Editing a nanobody against an arsenate reductase family protein

The target was an arsenate reductase family protein, with the sequence: MYDFYEYPKCSTCRKAKATLDNLDIDYKAIDIKLNPPTAEQFEKWFEEVPVKKFFNTSGLVYREMGLKDKLADLNEHEAAELLASNGMLVKRPLMVKDNKIVLIGFKEEAYQALAQ

The starting binder was a 125-residue nanobody: QVQLVETGGGLVQAGGSLRLSCAASGRTSSKYKMAWFRQAPGTEREFVALIWYVGITMYADSVKGRFVISRDNDKNMAYLQMNSLKSEDTAIYYCGAVKRLPNIGDLREGDVYYWGQGTQVTVSS

The site combined helical residues, including hydrophobic L67, L74 and L82 and acidic E78 and E81, with a loop running from K33 to T38. Numbering is sequential along each chain, not by an antibody scheme. All structures and binding outcomes here were computed predictions, not measurements.

At the start, binder K33 in CDR1 formed a salt bridge with target E81. In CDR2, W52 and I56 lay against the target's leucines, while CDR3 made hydrogen bonds through L101 and N103. Each round edited the best design so far, called the template.

1. The edit L101E replaced a CDR3 leucine that made a backbone hydrogen bond with target E81. Placed in the template, it seemed strongly unfavorable to predicted binding. No reliable binding pose emerged, possibly because the new carboxylate was repelled by E81.

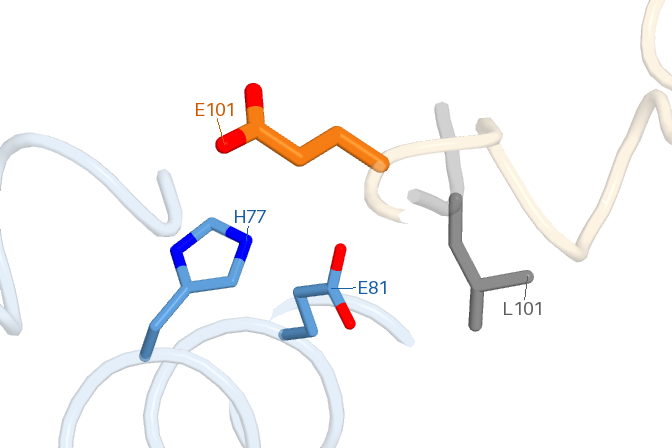
L101E beside target H77 and E81, with the old side chain gray, the new one orange and target residues blue. Here and below, any dashes link polar atoms that lie close in one sampled model; the text goes by what most predictions agree on, which may be fewer bonds.

2. W52Y changed the CDR2 tryptophan that rested on target L74, E78, E81 and L82. It lowered predicted affinity sharply. The variant could not be placed with confidence; tyrosine's smaller ring may have covered this patch too poorly.

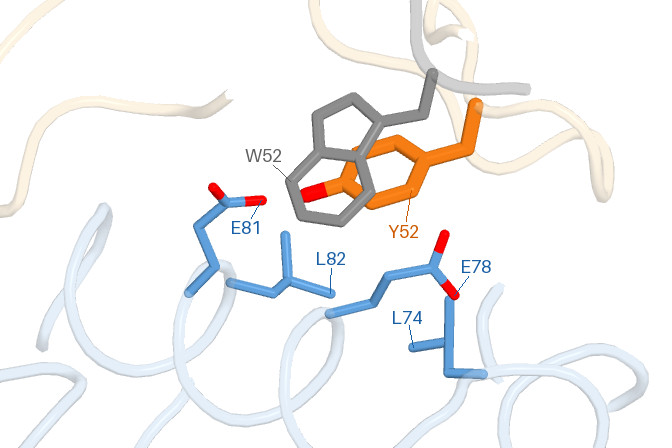
W52Y with target L74, E78, E81 and L82.

3. K99S, I104N and G105L were made together in CDR3, where K99 grazed target E81 and the other two residues had no lasting contact. They produced tighter predicted binding, and the variant became the template. N104 hydrogen-bonded to the backbone of target L34, lay against P36 and made a backbone-to-backbone hydrogen bond with A84. S99 and L105 only brushed target E81 and S85, respectively, and binder N103 moved its hydrogen bond from the backbone of target A39 to that of P36. Better engagement of the target loop was a plausible cause, though no edit was tested alone.

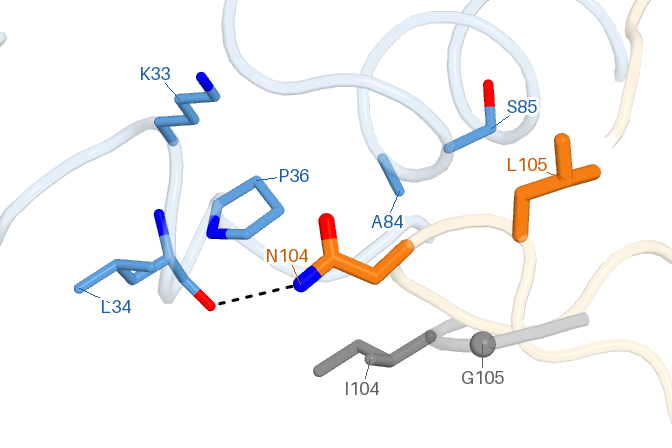
I104N and G105L with target K33, L34, P36, A84 and S85.

4. G55D, L101H and N104T changed residues hydrogen-bonded to target K70, to E81, and to L34 and A84, respectively. The modelled interaction lost much of its strength against the template. With no trustworthy pose and three bonding positions altered, the loss could not be assigned to one edit.

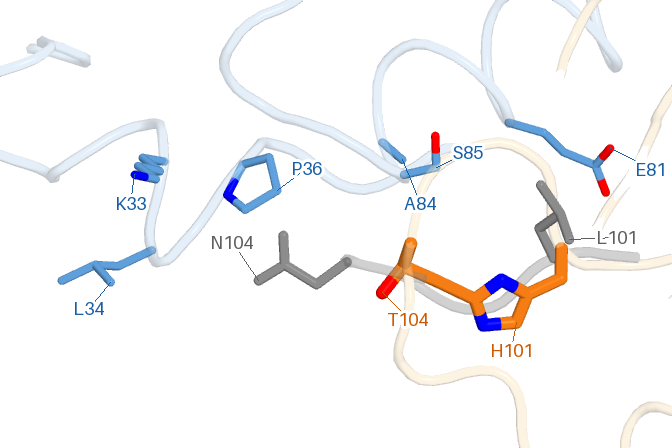
N104T and L101H, overlaid on the template's pose, near target L34, P36, E81 and A84.

5. M58N replaced a CDR2 methionine lying on target M65, N104Q lengthened the residue contacting L34, P36 and A84, and L105N replaced the leucine brushing S85. Predicted affinity decreased greatly relative to the template. No dependable pose remained; a lost hydrophobic contact or a displaced amide could each have contributed.

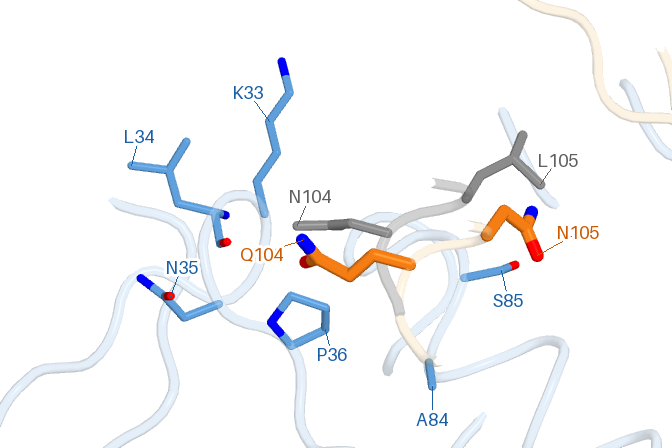
N104Q and L105N near target L34, P36, A84 and S85.

6. W52Y was applied to the template from round 3, in which W52 touched target L74, E78 and L82. The variant lost heavily on predicted affinity. Y52 kept L74 and L82 but not E78, and binder I56 came away from target L82, although binder L101 gained packing against E81. The broader indole probably supported the fit of neighboring CDR2 residues as well as its own.

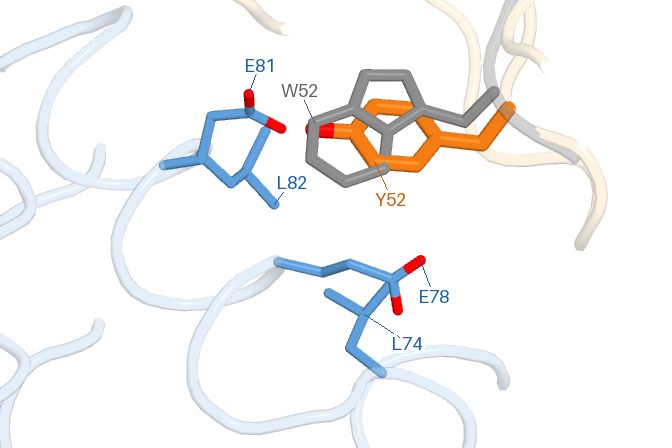
W52Y with target L74, E78, E81 and L82.

7. W52Y was combined with N103Q and G110S. W52 covered target L74, E78 and L82, N103 bonded to the P36 backbone and touched T38, and G110 in CDR3 had no stable contact. The combination appeared highly unfavorable to computed binding. Q103 preserved the asparagine's contacts and S110 added none, while the packing changes of round 6 recurred. W52Y could have accounted for the loss, leaving the other edits' effects unclear.

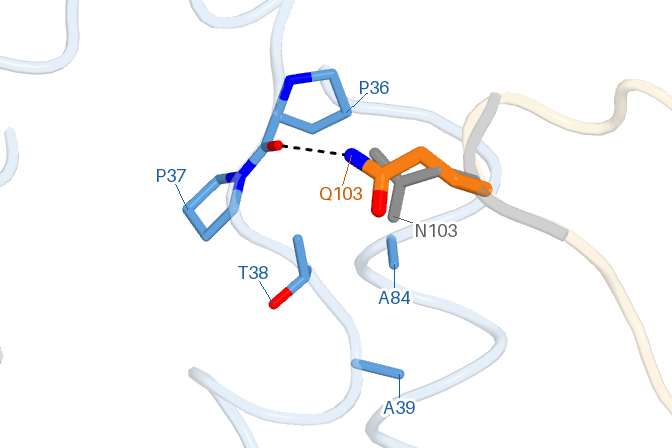
N103Q with target P36, P37, T38, A39 and A84.

8. L101V shortened the residue that made a backbone hydrogen bond with target E81. It raised predicted affinity and was carried into the template. V101 kept that bond, and binder N103 gained a hydrogen bond to the target P37 backbone and packing against A84, although W52 lost contact with target L74. The beta-branched valine may have restrained CDR3 in a better-fitting shape.

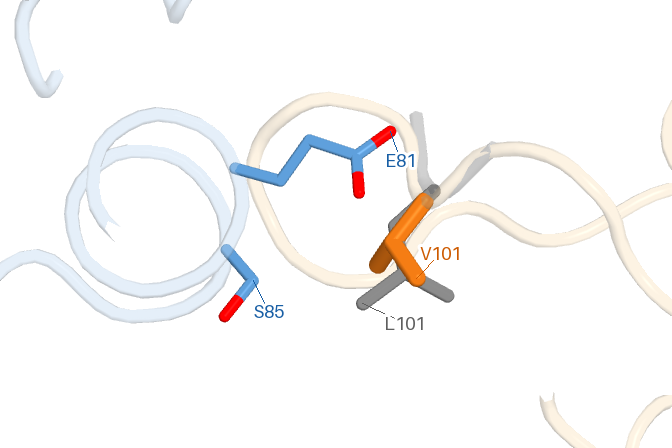
L101V with target E81 and S85.

9. V101A trimmed the same residue, still bonded to target E81, to a methyl side chain. It produced much weaker predicted binding. A101 only skimmed target E81 and S85, and both its hydrogen bond and the one from binder N103 to target P37 disappeared. Even a backbone contact apparently needed enough side chain to hold it in position.

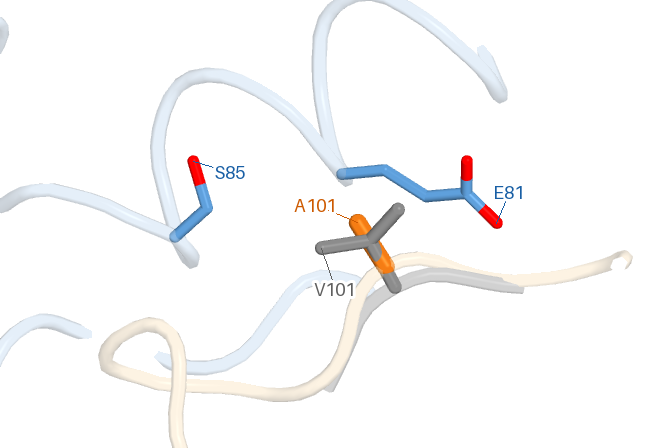
V101A with target E81 and S85.

10. N103H replaced the asparagine that bonded to the backbones of target P36 and P37 and touched T38 and A84. The modelled interaction kept about the template's strength, and the edit was not adopted. H103 retained all but the P37 bond and added packing against P36. Binder W52 regained target L74, while V101 lost its bond to E81. Added packing may have offset the missing hydrogen bonds.

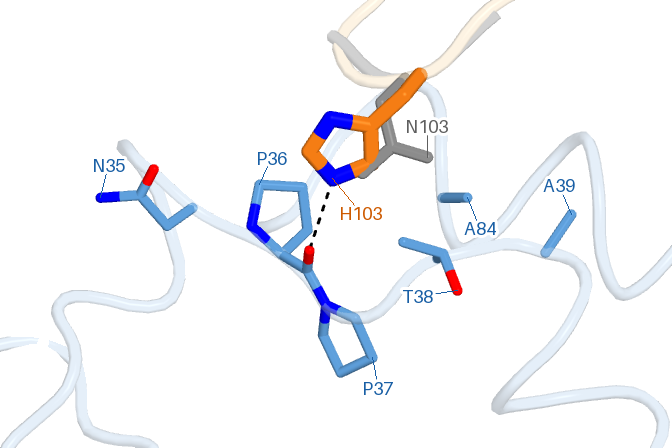
N103H near target P36, P37, T38 and A84.

11. V101T, P102S and N103F altered consecutive CDR3 residues: V101 bonded to target E81, P102 grazed S85, and N103 bonded to P36 and P37. Predicted affinity fell far below the template's. No credible pose was found. Phenylalanine's lack of hydrogen-bonding groups or a looser loop without proline might have mattered, but the edits were not separated.

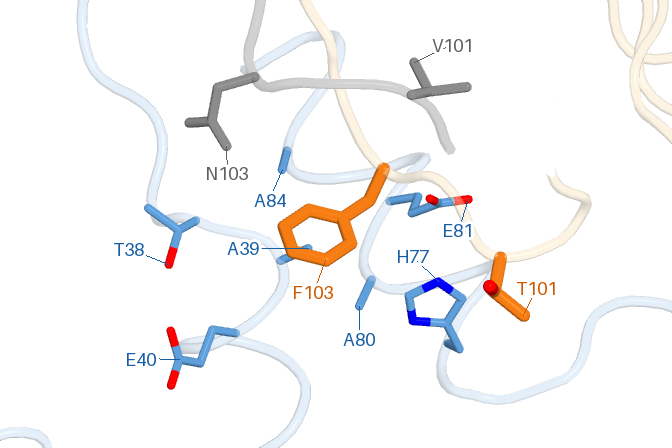
N103F and V101T, overlaid on the template's pose, near target T38, A39, E81 and A84.

12. L107M changed a CDR3 leucine that had no persistent target contact. The variant won on predicted affinity and became the template. M107 made no persistent contact either, so the contacts did not explain the gain.

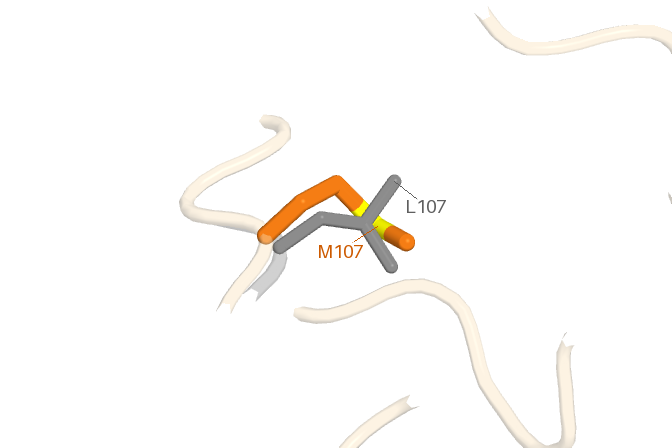
L107M, with no target residue close enough to be drawn.

13. I56L, P102F and N104D came together. I56 sat against target M65, L67, L74 and L82, P102 lightly touched A84 and S85, and N104 engaged L34, P36 and A84. The set seemed very unfavorable to predicted binding. The pose became uncertain. Aspartate lacks asparagine's side-chain hydrogen-bond donor, which offered one explanation, but the shape changes at 56 and 102 were also candidates.

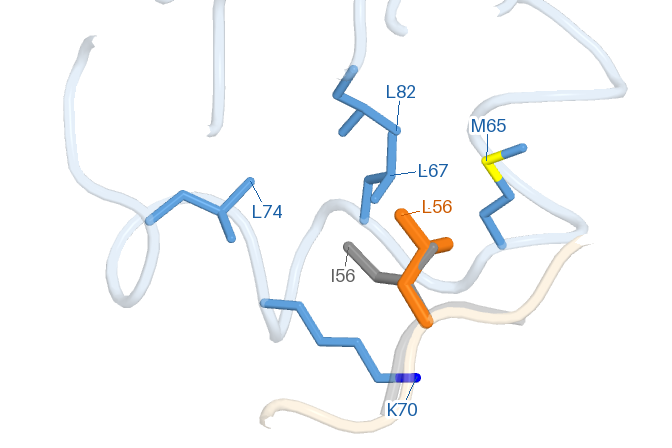
I56L, overlaid on the template's pose, with target M65, L67, K70, L74 and L82.

14. M58V shortened the CDR2 residue resting on target M65. It lowered predicted affinity. V58 scarcely reached M65, and binder W52 and N103 lost packing against target E81 and A84, respectively. New contacts from binder V54 to target D73 and from I56 to K70 did not compensate. Methionine's reach probably helped to seat the binder.

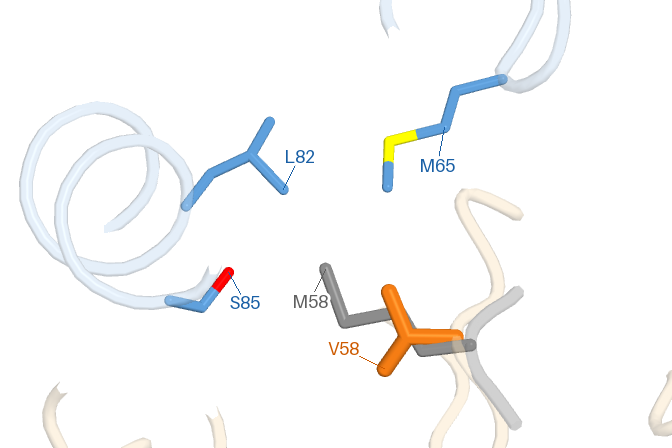
M58V with target M65, L82 and S85.

15. G55S, N103S and N104H changed the glycine bonded to target K70 and both asparagines bonded to the target loop at L34, P36 and P37. They produced far weaker predicted binding. No reliable pose was available to show why; lost glycine flexibility and altered hydrogen-bond geometry were both possible.

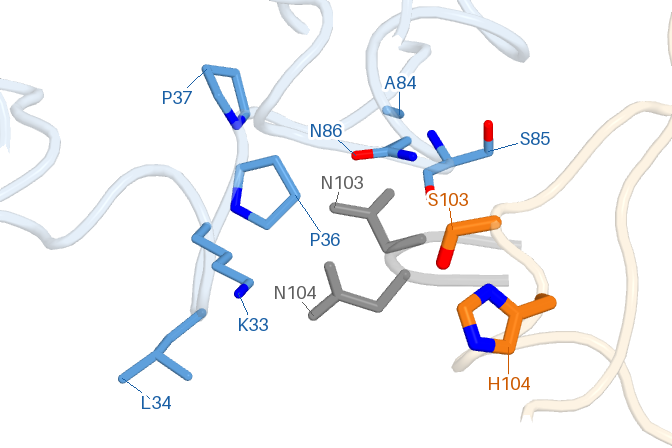
N103S and N104H, overlaid on the template's pose, near target L34, P36, P37 and A84.

The best design was the template from round 12, which carried K99S, L101V, I104N, G105L and L107M. It had a confidently modelled interface and was predicted to bind far better than the start. Its sequence was: QVQLVETGGGLVQAGGSLRLSCAASGRTSSKYKMAWFRQAPGTEREFVALIWYVGITMYADSVKGRFVISRDNDKNMAYLQMNSLKSEDTAIYYCGAVSRVPNNLDMREGDVYYWGQGTQVTVSS

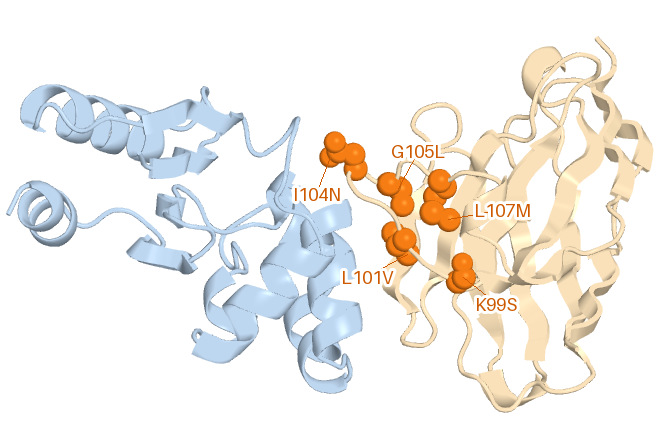
The final complex, with the target pale blue, the binder pale orange and side chains that differ from the start as orange spheres.

The predictions favored a binder that covered the target's helical patch with hydrophobic CDR2 side chains: a broad tryptophan at 52 against E78, E81 and L82, and a long methionine at 58 against M65. Binder V54 and I56 added packing, G55 bonded to target K70, and binder K33 paired with target E81, though none of these four was edited alone.

In CDR3, the predictions favored valine at 101, ahead of leucine, and hydrogen-bond donors facing the target loop's backbone: asparagine or histidine at 103 and, on the evidence of combined edits only, asparagine at 104. Methionine was preferred at 107 without an evident contact. They argued against tyrosine at 52, valine at 58, alanine or glutamate at 101, and combined edits that replaced either CDR3 asparagine.